User: The target is the small subunit of assimilatory nitrite reductase (NAD(P)H), a bacterial protein. The binder is a 93-residue minibinder.
Target sequence: MKLKTVGPLETLPDREGYLFRSGAYEIALFRSGESVSALENGCPHAGASLCSGFSDGKIVVCPWHGWEFEIESGKGLSVEGIDAETFRVVVEDGIVKVELPD
Starting binder sequence: SPSEEELRWEFEKYKAILKYHLQVVRELKAETTDPELRKKLQELEDEIIKILKKLEEVKEITPELIKKLKDYPDYFIKRLEELVEEFEKLKKQ

The predicted pose of the binder on its target:
Amino acid sequence: MKLKTVGPLETLPDREGYLFRSGAYEIALFRSGESVSALENGCPHAGASLCSGFSDGKIVVCPWHGWEFEIESGKGLSVEGIDAETFRVVVEDGIVKVELPD
Amino acid sequence: SPSEEELRWEFEKYKAILKYHLQVVRELKAETTDPELRKKLQELEDEIIKILKKLEEVKEITPELIKKLKDYPDYFIKRLEELVEEFEKLKKQ
Repeated sequence: MKLKTVGPLETLPDREGYLFRSGAYEIALFRSGESVSALENGCPHAGASLCSGFSDGKIVVCPWHGWEFEIESGKGLSVEGIDAETFRVVVEDGIVKVELPD
Repeated sequence: SPSEEELRWEFEKYKAILKYHLQVVRELKAETTDPELRKKLQELEDEIIKILKKLEEVKEITPELIKKLKDYPDYFIKRLEELVEEFEKLKKQ
């Protein structure tokens, strides 16, 4: 696991998804004020882009079939047991970093 | 009965889903060289655009409107999956 630099916190849109690419990873980042959450961008149902999904900052809606996930935990709200994968995020001195496998 | 906030959440949700389907149709159309498939994709694009324009003009979000909107994602997904299959077959020719 290694921290990958995304960029300054202020460059992330509030209440909208932001796509971060690093190697083979596509990460959907969601900012809520000073906090940032990270989900695997491919929806676990059919692989649609979660960063393009409708969101209120707490829940994201997969834009394909409309499945809903809690952003912070990845918990699936539409079908129990099917959750979005999460990644650890660190914000240090205003810089967002995501922990990804090497 | 759904609250005004619940109706607005559902309305905005379905509108966003349709916008995403529209984006996918446009991307496939841009990659397609076959005239017949391109025509089918254009017709699908026009259907989605027409619905989205009507949704932008909505002044009152009712439960009846939400019931109508619920059917669109599955409808357009089925249409798109058929066209993607056609696209893949043509690439193998």
What does the site look like, and how does the binder sit on it?

Model: The site is mostly greasy and aromatic. Target loops supply F54, P63, W64 and H65, neighbouring strands add I59, V61 and G66, and E68 brings a negative charge. Binder helix 1 covers most of this: W9, K13 and A16 lie near F54, I17 meets P63 and G66, and Y20, H21 and V24 reach W64. From helix 3, I77 and L80 also contact W64. The structures and binding effects here are all model predictions, so experiments might show something different. The starting design is the first reference.

User: Take W9S, near the start of helix 1. What is W9 doing?

Model: W9 lies against the target's F54, D56, I59 and V61 and hydrogen-bonds to E68. With serine, computed binding goes down sharply, and the model finds no reliable placement for the binder. This is a lone substitution, so the loss traces to W9, probably because serine is too small and polar to replace a large aromatic surface. The reference stays.

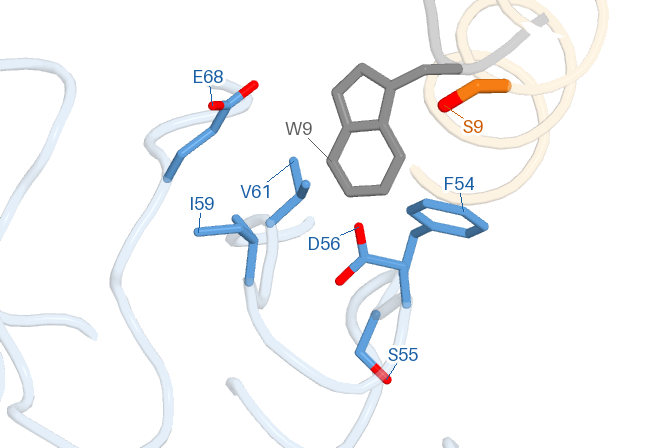
W9S, with the old side chain in gray, the new one in orange and target residues F54, D56, I59, V61 and E68 among those in blue. The close-ups each come from a single predicted structure, whose polar contacts are dashed; the text counts only contacts that most of the models share.

User: What about A16M, further along the same helix?

Model: A16 is a small residue resting on the target's F54. The modelled interface deteriorates with methionine, even though M16 touches more: G53, F54, V61 and P63. Binder K13 loses its contact with F54, so the longer side chain may be crowding its neighbour. More contact isn't automatically better, and A16 remains.

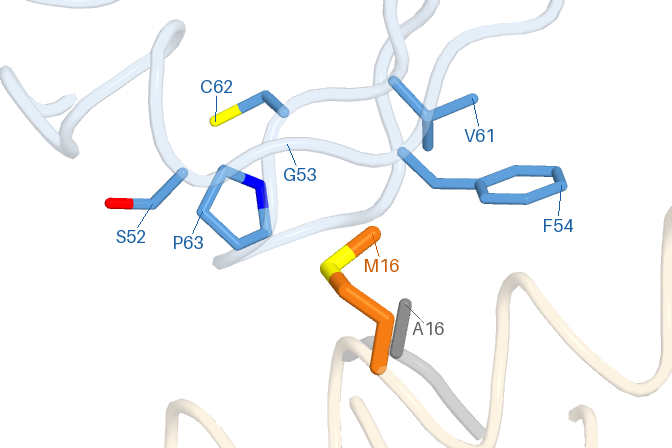
A16M beside target residues G53, F54, V61 and P63.

User: Next is E12D/Y20E/D74L/L80F. What do those four touch beforehand?

Model: E12 contacts F54. Y20 spans A48, S49, S52, P63 and W64, and its side chain hydrogen-bonds to the backbone of S49. On helix 3, D74 only grazes H65, while L80 covers W64. Together, the four substitutions are predicted to diminish binding. D12 and F80 keep their partners, L74 has no lasting contact, and E20 retains only P63. Trading an aromatic ring for a charge at position 20 is a plausible cause, but the set doesn't isolate it. The reference is unchanged.

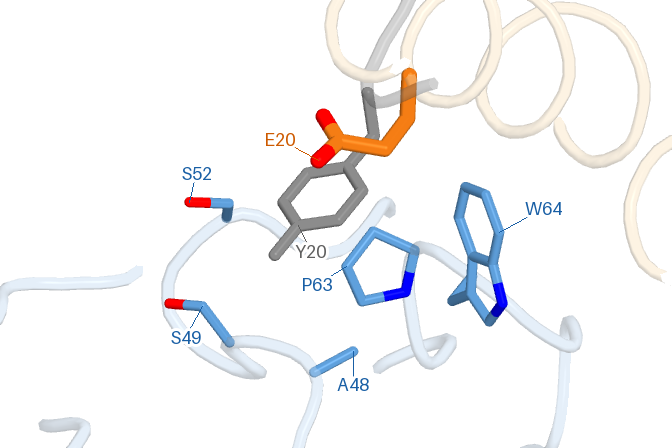
Y20E, with target residues A48, S49, S52, P63 and W64.

User: Then W9Y/H21T/I77V/L83Y. Does tyrosine stand in for tryptophan?

Model: W9 has the contacts already described. H21 touches W64 and its side chain hydrogen-bonds to that residue's backbone, I77 meets W64 and H65, and L83 has no stable target contact. Predicted affinity decreases for the combination. Y9 keeps F54, D56 and the E68 hydrogen bond but loses I59 and V61. T21 hardly reaches W64, V77 holds its contacts, and Y83 adds none. K13 also loses F54 and its salt bridge with E68, while E81 gains a hydrogen bond to W64. Less greasy contact around position 9 may matter, though no single change can be blamed. W9 stays.

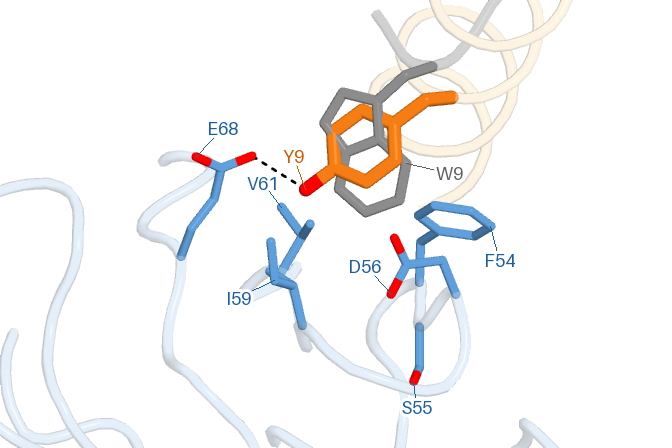
W9Y, with target residues F54, D56, I59, V61 and E68.

User: How does H21Y/I77Y do, with two tyrosines facing W64?

Model: Both old residues contact W64; I77 also touches H65, and H21 hydrogen-bonds to the backbone of W64. The pair is disfavored by the calculation. Oddly, both tyrosines keep those contacts. The losses are nearby: K13 leaves F54 and V24 leaves W64, perhaps because the added bulk displaces them. The reference holds.

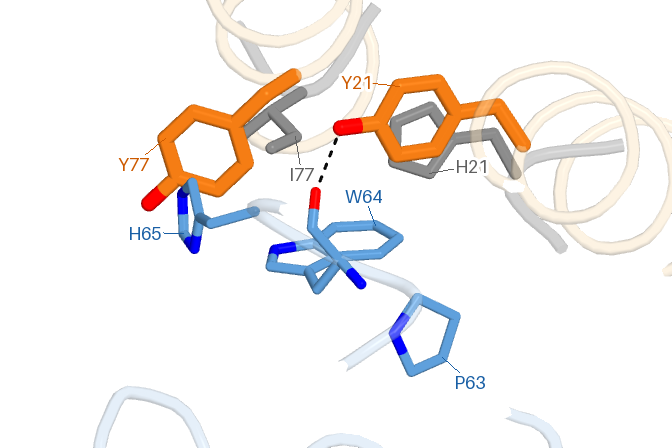
H21Y and I77Y around target residues P63, W64 and H65.

User: And A16Y/Y20I, which moves the aromatic ring along helix 1?

Model: A16 rests on F54, and Y20 covers the stretch from A48 to W64. Computed binding goes down with this swap, and the predicted pose is too uncertain to read contacts from. A large ring may not fit where alanine sits, but Y20 changes too, so the cause stays open. Neither substitution is kept.

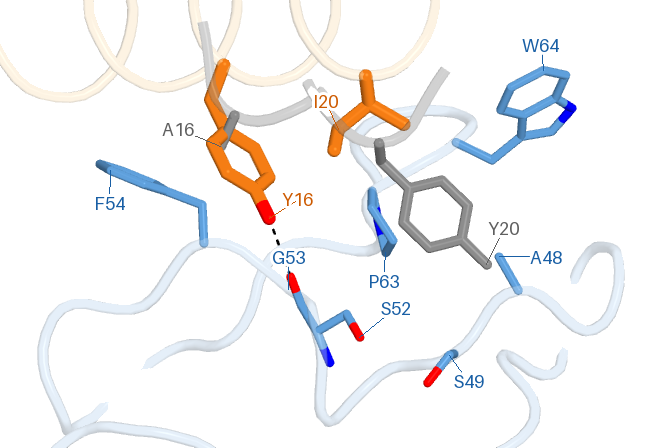
A16Y and Y20I near target residues S49, S52, F54, P63 and W64.

User: Now K13R/Y20L/P73H/D74E. Arginine keeps the positive charge, at least.

Model: It does, and K13 has a salt bridge with E68 as well as contacts with F54 and V61. Y20 has its broad contact, while P73 and D74 only brush W64 and H65. Even so, the set is strongly disfavored by the calculation, with no trustworthy pose. Leucine's lack of a polar group at position 20 could contribute, but four changes at once prevent a firm answer. The reference stands.

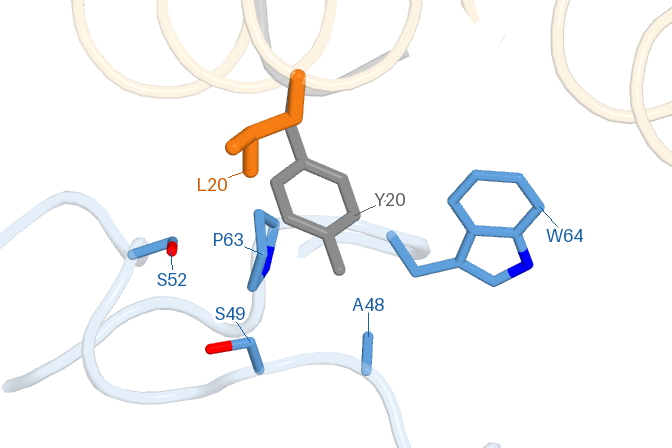
Y20L laid onto the earlier design's pose, with target residues A48, S49, S52, P63 and W64.

User: What happens with I17L, a swap between two greasy side chains of equal size?

Model: I17 touches P63 and G66. The modelled interface improves, and L17 joins the reference. It meets the same two residues, so the contacts don't explain the gain; a subtle difference in side-chain shape is possible. As a lone substitution, it does earn the credit.

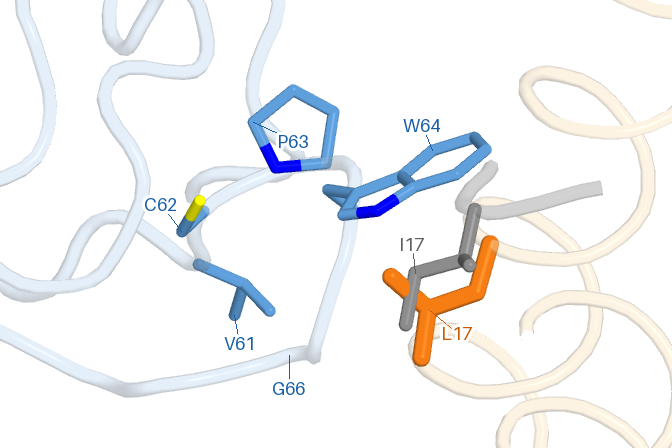
I17L, with target residues P63, W64 and G66.

User: With L17 in place, try K13M/Y20W/V24Q/I77F.

Model: In this reference K13 still pairs with E68, Y20 contacts P63 and W64, V24 lies on W64, and I77 touches W64 and H65. The combination is predicted to diminish binding by a wide margin, and no dependable pose emerges. Methionine removes the positive charge facing E68, and that could hurt, but the other three changes are equally open to suspicion. None is carried forward.

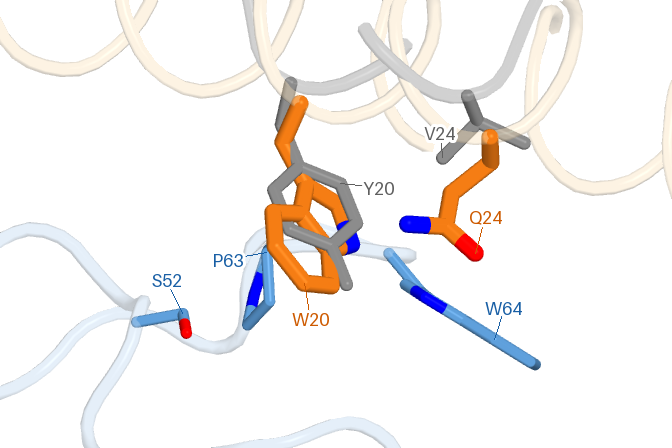
Y20W and V24Q, with target residues S52, P63 and W64.

User: W9R/E81I puts a positive charge near E68. What does it replace?

Model: W9 now touches E68 as well as F54, D56, I59 and V61, and keeps its hydrogen bond to E68. E81 only skims W64 and H65. Predicted affinity decreases sharply, again without a reliable pose. Arginine might suit E68, but it probably can't replace an aromatic ring among the greasy residues. E81I is a lesser unknown, since E81 has so little contact to lose. W9 remains.

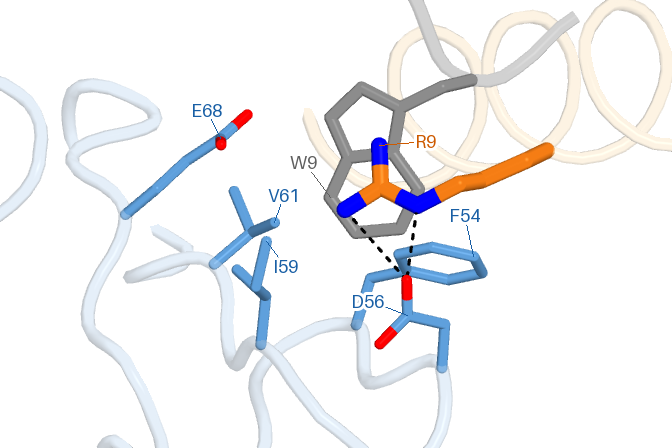
W9R, with target residues F54, D56, I59, V61 and E68.

User: What about E10D/I77V, where both side chains get shorter?

Model: E10 sits close to E68, two negative charges together, and I77 lies on W64 and H65. Computed binding goes up, and both substitutions enter the reference. The listed contacts are the same as before: D10 is still near E68, and V77 still meets W64 and H65. The contacts therefore don't explain the gain or show which change brings it.

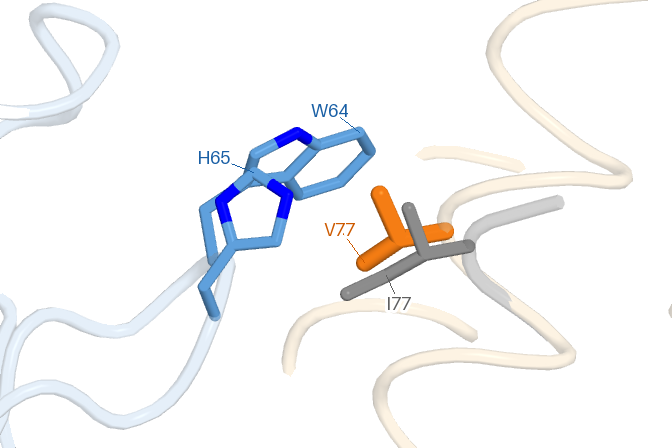
I77V, with target residues W64 and H65.

User: Then K13G/L17I, which drops a lysine and restores the original isoleucine.

Model: K13 contacts F54 and V61 and forms the salt bridge with E68; L17 touches P63 and G66. This pair is heavily disfavored by the calculation, and the model gives no pose to rely on. Glycine has no side chain to replace lysine's contacts or charge, a likely factor, although L17I may share the blame. K13 and L17 both stay.

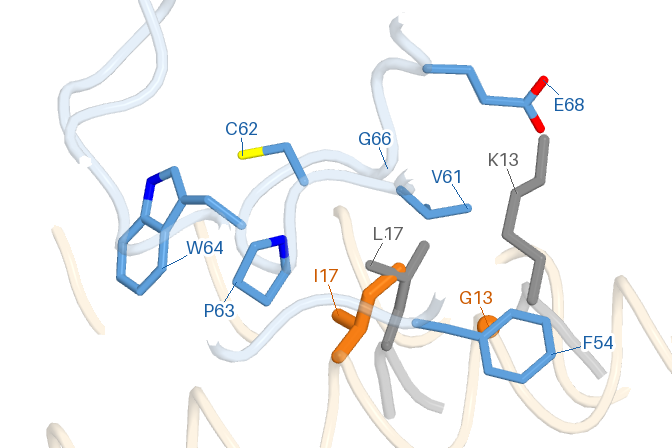
K13G and L17I, with target residues F54, V61, P63, G66 and E68.

User: Does the same pair behave differently with two more changes, as W9F/K13G/A16H/L17I?

Model: W9 and K13 have the contacts just described, A16 rests on F54, and L17 meets P63 and G66. Here the modelled interface improves, and all four substitutions are carried forward. F9 keeps F54, D56, I59 and V61 but gives up E68. G13 scarcely meets F54, and I17 holds P63 and G66. H16 touches G53 and F54, and its side chain hydrogen-bonds to the backbone of S52. Y20 gains S52 and P73 gains H65. The new polar contact at H16 may offset the loss of lysine, but the four can't be separated.

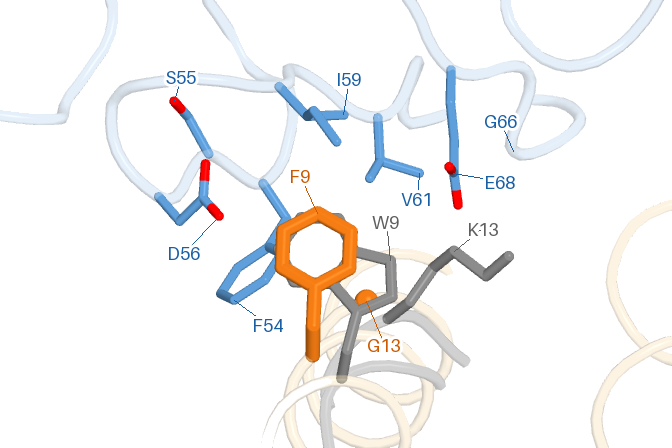
W9F and K13G, with target residues F54, D56, I59, V61 and E68.

User: From that reference, consider F9Y/I17F/V24T/L80I.

Model: F9 covers F54, D56, I59 and V61, I17 touches P63 and G66, and V24 and L80 both lie on W64. The set is predicted to diminish binding severely, and its pose can't be trusted. Phenylalanine may be too bulky at position 17, but that is only one of four candidates. The reference is kept.

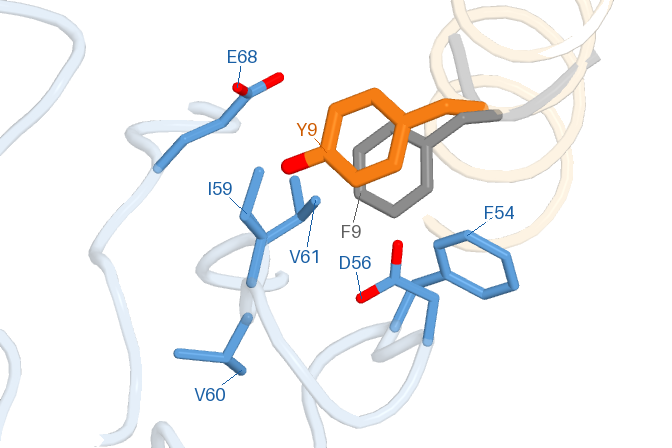
F9Y laid onto the earlier design's pose, with target residues F54, D56, I59, V61 and E68.

User: And L80R/E81Q, on helix 3?

Model: L80 lies on W64, and E81 has only a marginal contact there. Computed binding drops steeply. R80 still touches W64 and Q81 remains marginal, but the whole binder shifts on the target. A charged side chain probably suits this greasy contact less well than leucine, though E81Q isn't ruled out. L80 and E81 stay.

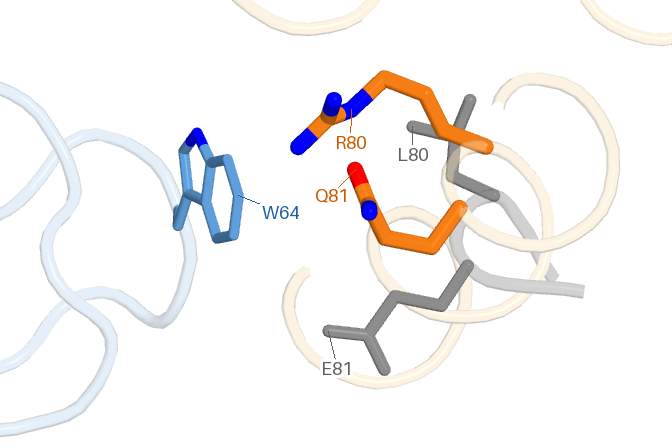
L80R and E81Q, with target residue W64.

User: What does I17V/L80F do, one side chain smaller and one larger?

Model: I17 touches P63 and G66, and L80 lies on W64. The pair is favored by the calculation and becomes part of the reference. V17 keeps P63 only, while F80 stays on W64. Y14 now contacts G66, with a side-chain hydrogen bond to its backbone, and F76 reaches W64; Y20 loses S52. The extra aromatic contact with W64 may help, but credit belongs to the pair.

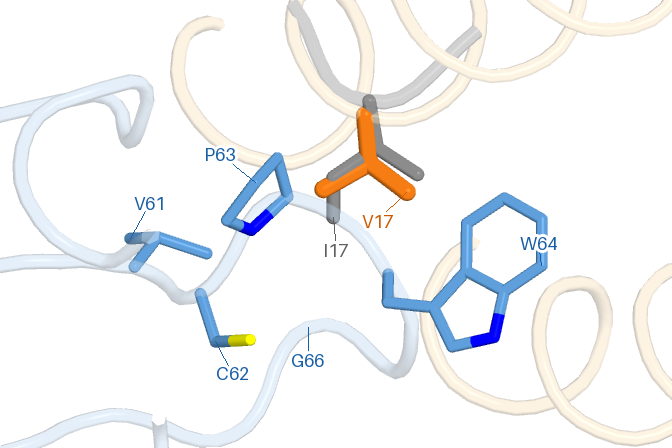
I17V, with target residues V61, P63, W64 and G66.

User: And F9Y/Y14I/K70A/V77K, starting from there?

Model: F9 holds its four greasy-patch contacts, Y14 has its hydrogen bond and contact at G66, K70 just grazes E68, and V77 touches W64 and H65. Predicted affinity falls a long way, with no pose firm enough to interpret. Isoleucine can't make the side-chain hydrogen bond of Y14, one possible reason among several. Nothing is carried forward.

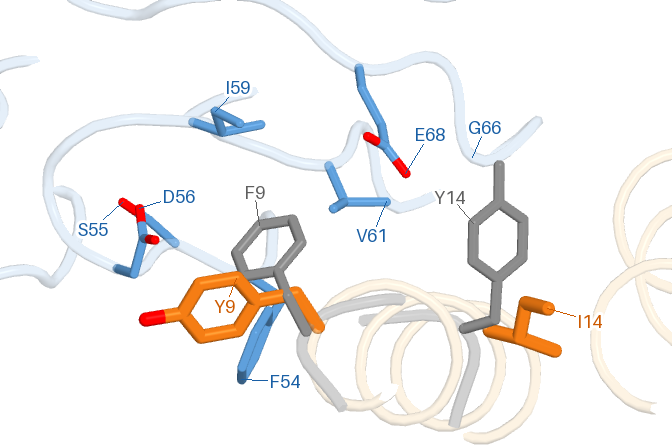
F9Y and Y14I laid onto the earlier design's pose, with target residues F54, I59, V61, G66 and E68.

User: So which design ends up best, and what does it carry?

Model: The best is the reference from I17V/L80F. Against the start it carries W9F/E10D/K13G/A16H/I17V/I77V/L80F, and its computed binding is far better, with a confidently predicted interface.
Final binder sequence: SPSEEELRFDFEGYKHVLKYHLQVVRELKAETTDPELRKKLQELEDEIIKILKKLEEVKEITPELIKKLKDYPDYFVKRFEELVEEFEKLKKQ

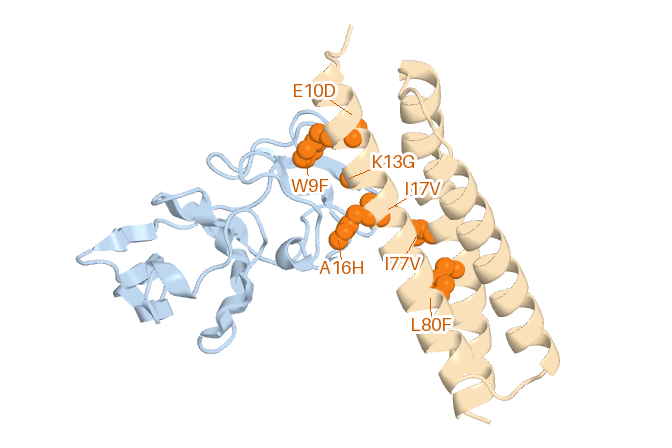
The whole final complex, target in pale blue and binder in pale orange, with side chains that differ from the start as orange spheres.

User: What does this target want from a binder, then?

Model: The predictions favor a large, greasy aromatic at position 9, against F54, I59 and V61. W and F both serve; serine alone is strongly disfavored, and arginine and tyrosine appear only in sets that lose. Position 16 doesn't simply reward size: methionine alone is disfavored, while histidine, with its hydrogen bond to the S52 backbone, belongs to a favored set. Position 17, facing P63, suits compact aliphatics such as L, I or V, though their order depends on the neighbours.

Around W64, the predictions favor keeping Y20, H21 and V24, since every set replacing one of them loses, though none tests it alone. Valine at 77 and phenylalanine at 80 are in the best design, yet each also appears in a losing set, so context matters. Charge at 77 or 80 is best avoided, with the doubt that comes from joint changes. Y14 looks worth keeping for G66.

Opposite E68, a positive charge seems useful but not essential: K13G loses beside L17I, yet is accepted once W9F and A16H join them. The broader lesson is to cover the greasy patch and W64 first, then add polar contacts where they fit, and to judge substitutions in combination.